# A nanobody against a bacterial restriction-modification control element

Our target is a control element from a bacterial restriction-modification system, and our binder is a nanobody. The structures and binding outcomes we discuss all come from computation, and none has been measured.

Target sequence: MGTHSPLIGYLNTSIFTSVKKNKILVQIGENIRVARLKQNLSQEQLSFKAGLDRSYVGGVERGERNIAAVNLIKIAEALNIKPALLLNDVSSHKEK

Starting nanobody: EVQLVESGGGLVQAGGSLRLSCVASGIDISLNFLAWYRQPPGNERDWVATIGPKITFYADSVKGRFTVSRDNAKNTLYLQMNSLEPEDTATYYCWDDDNKIWGQGTLVTVSS

Folding the sequences together gives this model.
């Protein structure tokens, strides 16, 4: 019955270290959401056009997922905009 | 019960102003992405404006004339419409993109 080992404890510890929203990802997600809303598209419609899961696109828009560069391109193409527009005003901090 | 209710529509002469309200109940809209859309008679729904926690954007056709705002204490979204034109005639809807809820609409008619 008990097949547990010390290795299970190690895995549990590493699982607890990954739960934060990144300011950059929130800003990218907001840019995507605004671009989508301007085109009167649902998250499901954008997901279909980009060839991505709706839950993935939703998480990206909420800043919960670290979007892969390839997927950022797919989203920009689905929105028929330049990918650079999805990075507008994205910064981790104000300059000094 | 969760709902959005628009009000403030009516008949106004060209050049006039109206302020639309969208009152939320059953949900807190204070940090949500909210939008105004409009559907002109016999036409498809068009985007008007979006307000998020830190972002506000407008359609080119209304920029400088319309202002979207939010009063979190009243859980209410507003659209101030100035310098109205006959082309602004439509049923106006509010949308909460976080909760995926439409209001039922309020009719704005702008006479020439």
């Amino acid at each position: 019955m008990g097949t547990h080992s010390p290795l299970i404890g190690y895995l549990n510890t590493s699982i607890f270290t990954s739960v934060k929203k990144n300011k950059i990802l929130v800003q990218i997600g907001e840019n995507i959401r605004v671009a989508r809303l301007k085109q009167n598209l649902s998250q499901e419609q954008l997901s279909f056009k980009a060839g991505l899961d709706r839950s993935y696109v939703g998480g990206v828009e909420r800043g919960e997922r670290n979007i892969a560069a390839v997927n950022l391109i797919k989203i920009a193409e689905a929105l028929n905009i330049k990918p650079a527009l999805l990075l507008n005003d994205v910064s981790s901090h104000k300059e000094k | 019960e969760v709902q959005l209710v628009e009000s403030g529509g009516g008949l106004v002469q060209a050049g006039g102003s109206l302020r639309l309200s969208c009152v939320a109940s059953g949900i807190d809209i204070s940090l949500n992405f909210l939008a105004w859309y409009r559907q002109p008679p016999g036409n498809e729904r068009d985007w008007v404006a979006t307000i998020g926690p830190k972002i506000t954007f407008y359609a080119d056709s209304v920029k400088g004339r319309f202002t979207v705002s939010r009063d979190n204490a009243k859980n209410t979204l507003y659209l101030q419409m100035n310098s109205l034109e006959p082309e602004d005639t439509a049923t106006y809807y509010c949308w909460d993109d976080d909760n995926k809820i439409w209001g039922q609409g309020t009719l704005v008619t702008v006479s020439s």

Numbering runs sequentially along each chain, with no antibody scheme.

The nanobody begins against a largely helical surface. Its framework residues Y37, R45 and W47 meet the target's L37, K38 and N40. F33 in CDR1 rests against target E30 and R33, while I55 and F57 in CDR2 cover target E30, V34 and K38. In CDR3, D97 forms salt bridges with target R33 and R36, and D98 also pairs with R33. Each step modifies the best design so far, which we call the baseline.

## CDR3 and the target's arginines

We begin with I55->L/K100->E, and the predicted binding outcome, compared with the starting design, is a gain. The binder's K100 sits near target R36, positive against positive; glutamate removes that repulsion and forms a salt bridge with target R54. L55 only grazes target E30, so the charge reversal is the likelier cause. We keep both replacements.

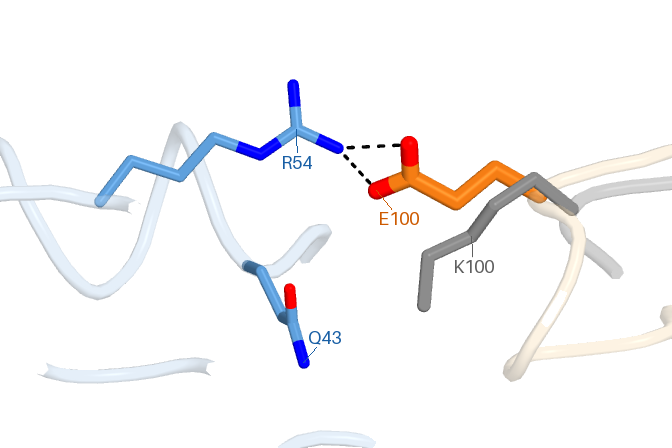
K100->E near target Q43 and R54, with the old side chain in gray, the new one in orange and target residues in blue. Only one of the repeated predictions is pictured each time, with dashes for its possible hydrogen bonds; the description keeps to bonds found in a majority of the models.

When P53->F/D97->Y/E100->N is introduced into the baseline, predicted binding is greatly weakened, and no reliable pose emerges. The binder's P53 hardly meets the target, but D97 and E100 pair with target arginines. Neutral tyrosine and asparagine cannot form those salt bridges, which plausibly explains the drop.

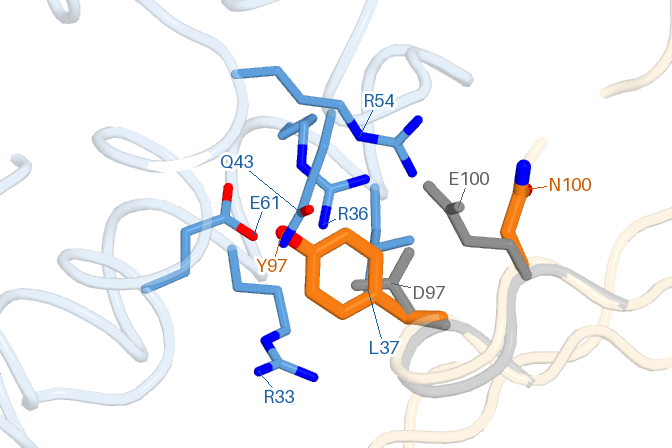
D97->Y and E100->N laid onto the earlier pose, near target R33, R36 and R54.

If we apply F33->S/D98->T, binding is expected to go down. Serine hydrogen-bonds to target R33 but gives up the ring's contact with target E30, and threonine loses D98's salt bridge to R33. The pose also shifts, so we cannot separate the causes. The baseline stands.

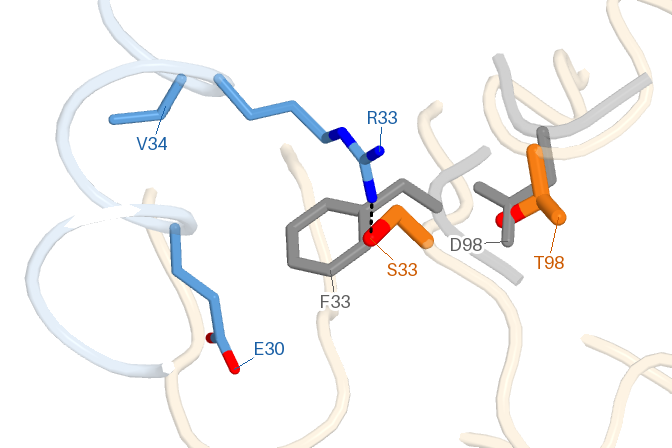
F33->S and D98->T beside target E30, R33 and V34.

## CDR1 and CDR2 around target E30

Binding-wise, the P53->L/K54->V variant is predicted to be improved. In the baseline, these binder positions contribute little contact. Now the backbone of residues 53 to 55 hydrogen-bonds to target E30, and V54 lies against target V26 and Q27. Proline lacks an amide hydrogen, so replacing it may help the loop cradle the carboxylate. This becomes our baseline.

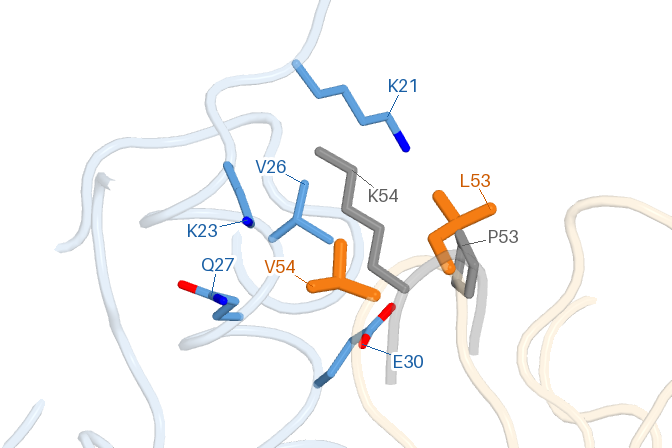
P53->L and K54->V near target V26, Q27 and E30, with the old binder laid onto the new pose.

For F33->V/F57->Y, the computed outcome against that baseline is a loss. The binder's F33 spans target E30, R33, V34 and L37, whereas valine reaches only R33. Y57 stays against target E30 and V34 and adds hydrogen bonds to target N31. Notice that new hydrogen bonds do not guarantee a better design.

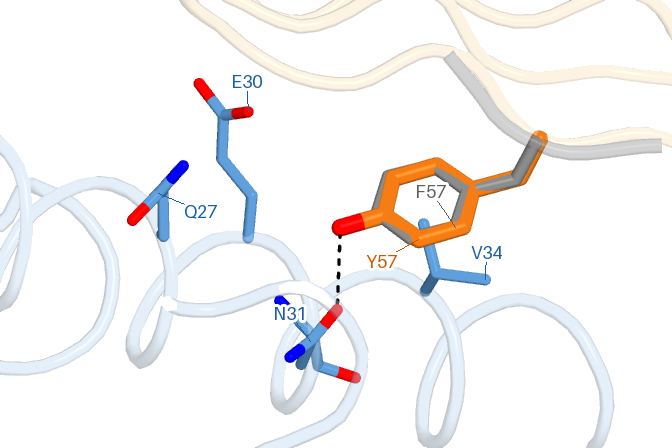
F57->Y among target Q27, E30, N31 and V34.

With F33->Q/D97->W introduced, modelled binding is much weaker, and the nanobody cannot be placed with confidence. A polar chain replaces the binder's broad phenyl contact, and a bulky neutral ring replaces the charge facing target R33 and R36. Either could hurt, and we keep neither.

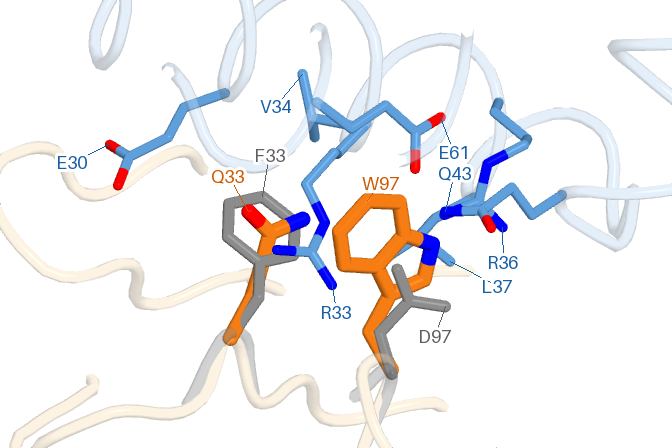
F33->Q and D97->W laid onto the earlier pose, near target E30, R33, R36 and L37.

Apply L31->G/F33->V/L55->G, and predicted binding goes up. Binder position 31 makes no lasting contact before or after, V33 again reaches only target R33, and G55 drops the contact with target Q27 but keeps its backbone bond to E30. Elsewhere, the binder's Y37, T50 and L53 pick up target N40, L37 and R62, respectively.

Smaller side chains may let the loops settle differently. Since F33->V also appears in a loss, we cannot credit it alone. All three replacements enter the baseline.

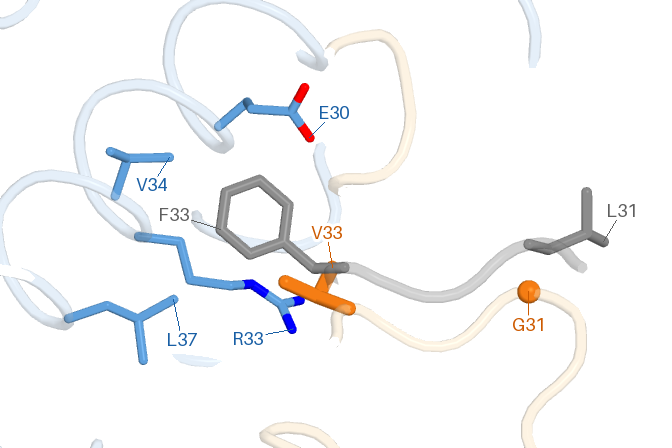
L31->G and F33->V, with target E30, R33, V34 and L37.

## The helical face from V26 to L37

The F57->W/D97->G variant is severely impaired in predicted binding, with no trustworthy pose. Tryptophan may crowd the binder's contact with target E30 and V34. Glycine adds no bulk, but it strips away D97's salt bridges and its contact with target L37.

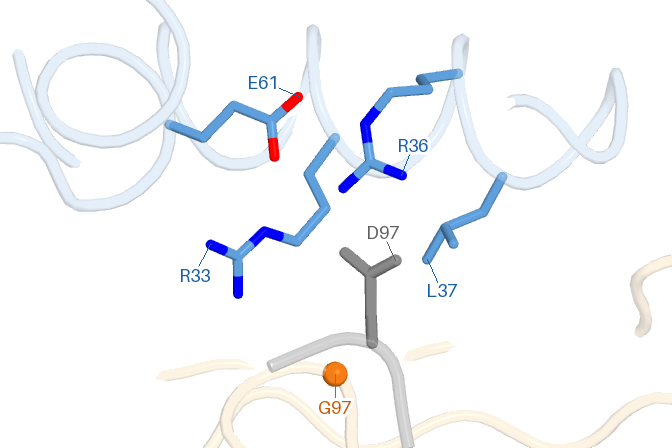
D97->G beside target R33, R36, L37 and E61.

Against the same baseline, the predicted outcome for G52->P/L53->E/V54->H is a loss. P52 sits more closely against target E30, yet the backbone bonds from binder residues 53 to 55 disappear, along with contacts to target V26 and R62. Proline may distort the loop, and the new glutamate may be unwelcome near E30.

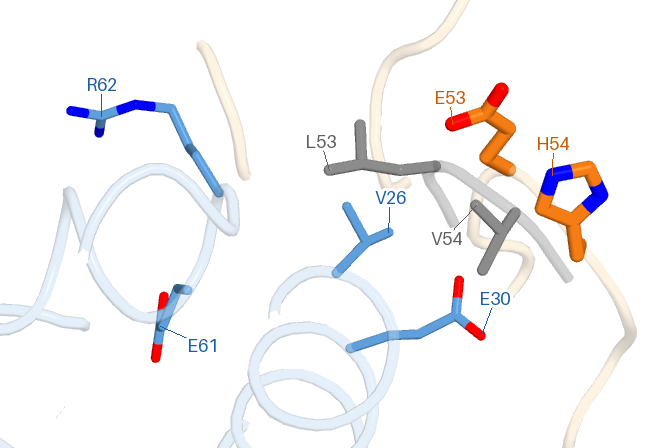
L53->E and V54->H near target V26, E30, E61 and R62.

When we introduce D97->N/E100->R, computed binding is sharply weakened, and the pose becomes uncertain. Asparagine is about the size of aspartate but uncharged, which suggests that target R33 and R36 need the charge itself. The binder's E100 by now only brushes target S42 and Q43, though arginine there could add repulsion.

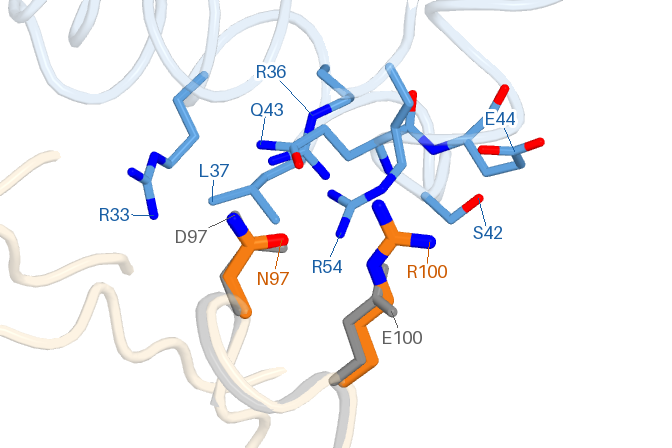
D97->N and E100->R laid onto the earlier pose, near target R33, R36, Q43 and R54.

If V33->W/F57->Y/D97->Q is applied, binding is expected to fall steeply. Tryptophan adds bulk beside target R33, tyrosine adds a hydroxyl near target E30 and V34, and glutamine removes the charge that pairs with the arginines. No dependable pose results, so we cannot see which matters most.

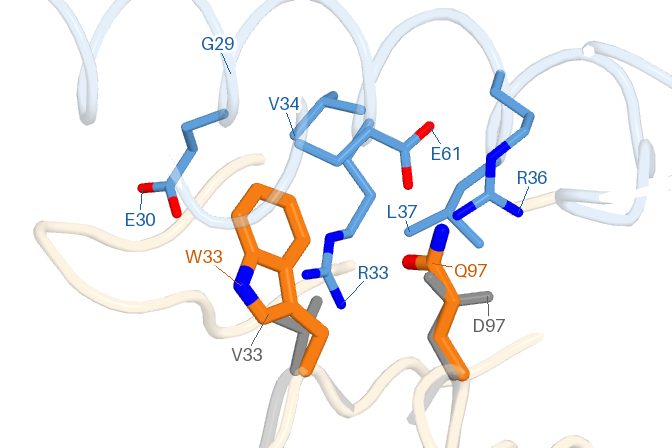
V33->W and D97->Q laid onto the earlier pose, near target E30, R33 and R36.

## CDR2 and CDR3 around target R33

For binding, the L53->F/D98->R variant is modelled as impaired. F53 keeps the backbone bond to target E30 but loses leucine's contact with target R62. R98 finds no stable partner where aspartate pairs with target R33, as we might expect from like charges. Neighboring contacts with target V26 and L37 go too, and the baseline holds.

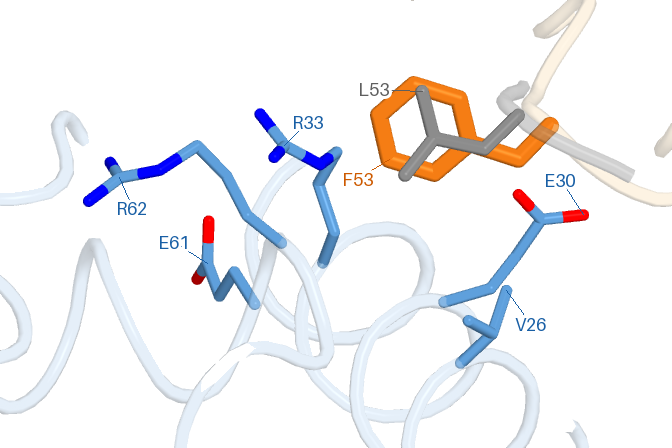
L53->F near target V26, E30, R33 and R62.

With the baseline as our comparison, T50->F/E100->R is a predicted loss. The binder's T50 touches only target L37, and phenylalanine extends over E30, R33 and V34 as well. However, other binder residues lose contacts with target E30, N40 and R62, and R100 sits near the like-charged target R54. Repulsion or crowding may outweigh the added coverage.

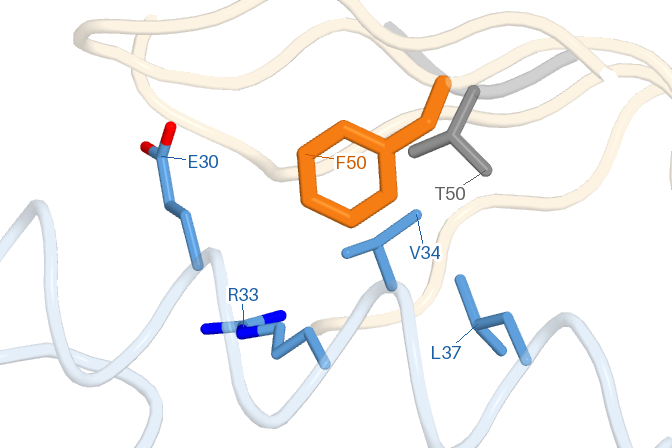
T50->F against target E30, R33, V34 and L37.

Introduce G52->E/F57->I/E100->Y, and predicted binding is drastically weakened, with no credible pose even though the binder retains D97. Glutamate puts an acid where glycine skims the acidic target E30, isoleucine removes the ring lying on target E30 and V34, and tyrosine replaces a light contact with target S42 and Q43. The CDR2 replacements seem the likelier causes.

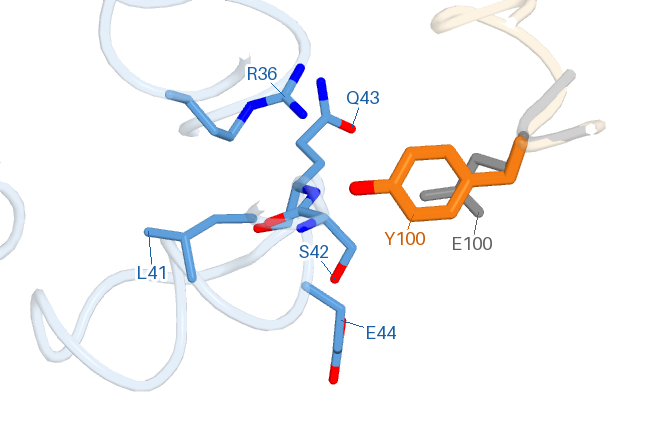
E100->Y laid onto the earlier pose, near target R36, S42 and Q43.

If we apply F57->Y/D97->W/D98->Y, computed binding goes far down, and the complex cannot be modelled with confidence. Besides adding a hydroxyl to the binder's ring at 57, this swaps the aspartates facing target R33 and R36 for aromatics. Rings can stack against arginine, but here they appear to be poor substitutes for salt bridges.

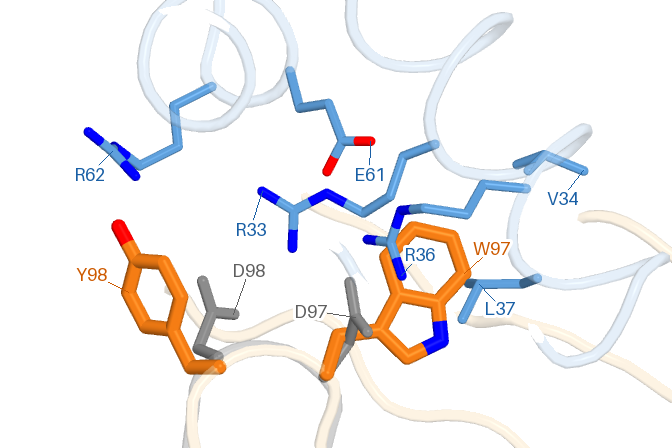
D97->W and D98->Y laid onto the earlier pose, near target R33, R36 and L37.

In predicted binding, the L53->Y/V54->T variant is essentially unchanged. Y53 keeps leucine's contacts, reaches target V26 and hydrogen-bonds to target R33. T54 trades valine's contact with V26 for an extra hydrogen bond to target E30, while the binder's G55 loses its own. These exchanges seem to cancel, and we stay with the baseline.

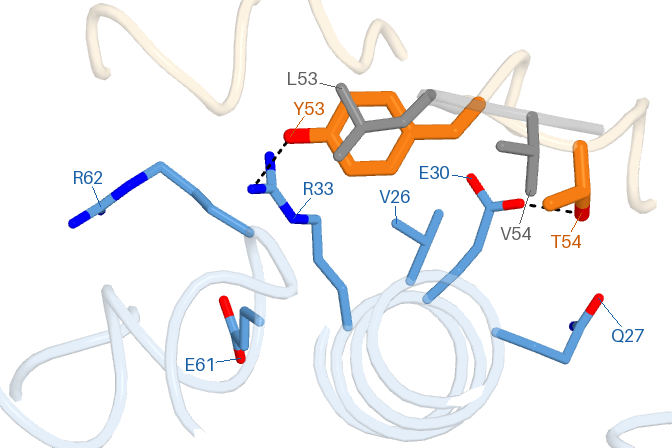
L53->Y and V54->T near target V26, E30, R33 and R62.

For T50->S/F57->L/D97->N, the modelled outcome relative to the baseline is a large loss, without a reliable pose. Serine and leucine shrink the binder side chains that meet target L37 and V34, respectively, and asparagine again removes the charge facing target R33 and R36.

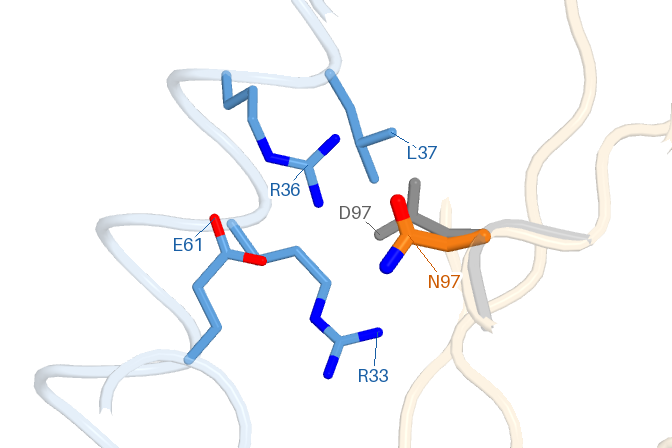
D97->N laid onto the earlier pose, beside target R33, R36, L37 and E61.

## The whole interface

Our best design carries L31->G/F33->V/P53->L/K54->V/I55->G/K100->E relative to the start. Its predicted binding is far better, and its interface is modelled with confidence.

Final nanobody: EVQLVESGGGLVQAGGSLRLSCVASGIDISGNVLAWYRQPPGNERDWVATIGLVGTFYADSVKGRFTVSRDNAKNTLYLQMNSLEPEDTATYYCWDDDNEIWGQGTLVTVSS

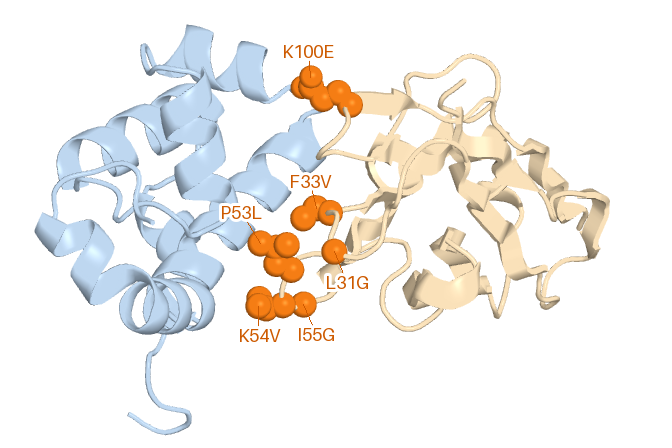
The final complex, with the target in pale blue, the binder in pale orange and side chains that differ from the start as orange spheres.

So what does this target want? The predictions favor aspartates at binder positions 97 and 98, facing the target's R33 and R36. Every variant that replaces D97 fares far worse, although it is never replaced alone. They also favor a CDR2 backbone at 53 to 55 that hydrogen-bonds to target E30, with leucine and valine, or tyrosine and threonine, at 53 and 54.

Around those anchors, the favored binder keeps F57 over target V34, a modest side chain at 50, and valine at 33 when accompanied by glycines at 31 and 55. Its framework residues Y37, R45 and W47 meet the target around L37 to N40, though no step tests them.

The predictions argue against positive charge at binder positions 98 and 100, neutral side chains at 97, and acids or proline at 52 and 53 beside target E30. Extra contacts at one position are not enough if the charge pairing and the fit of neighboring residues suffer.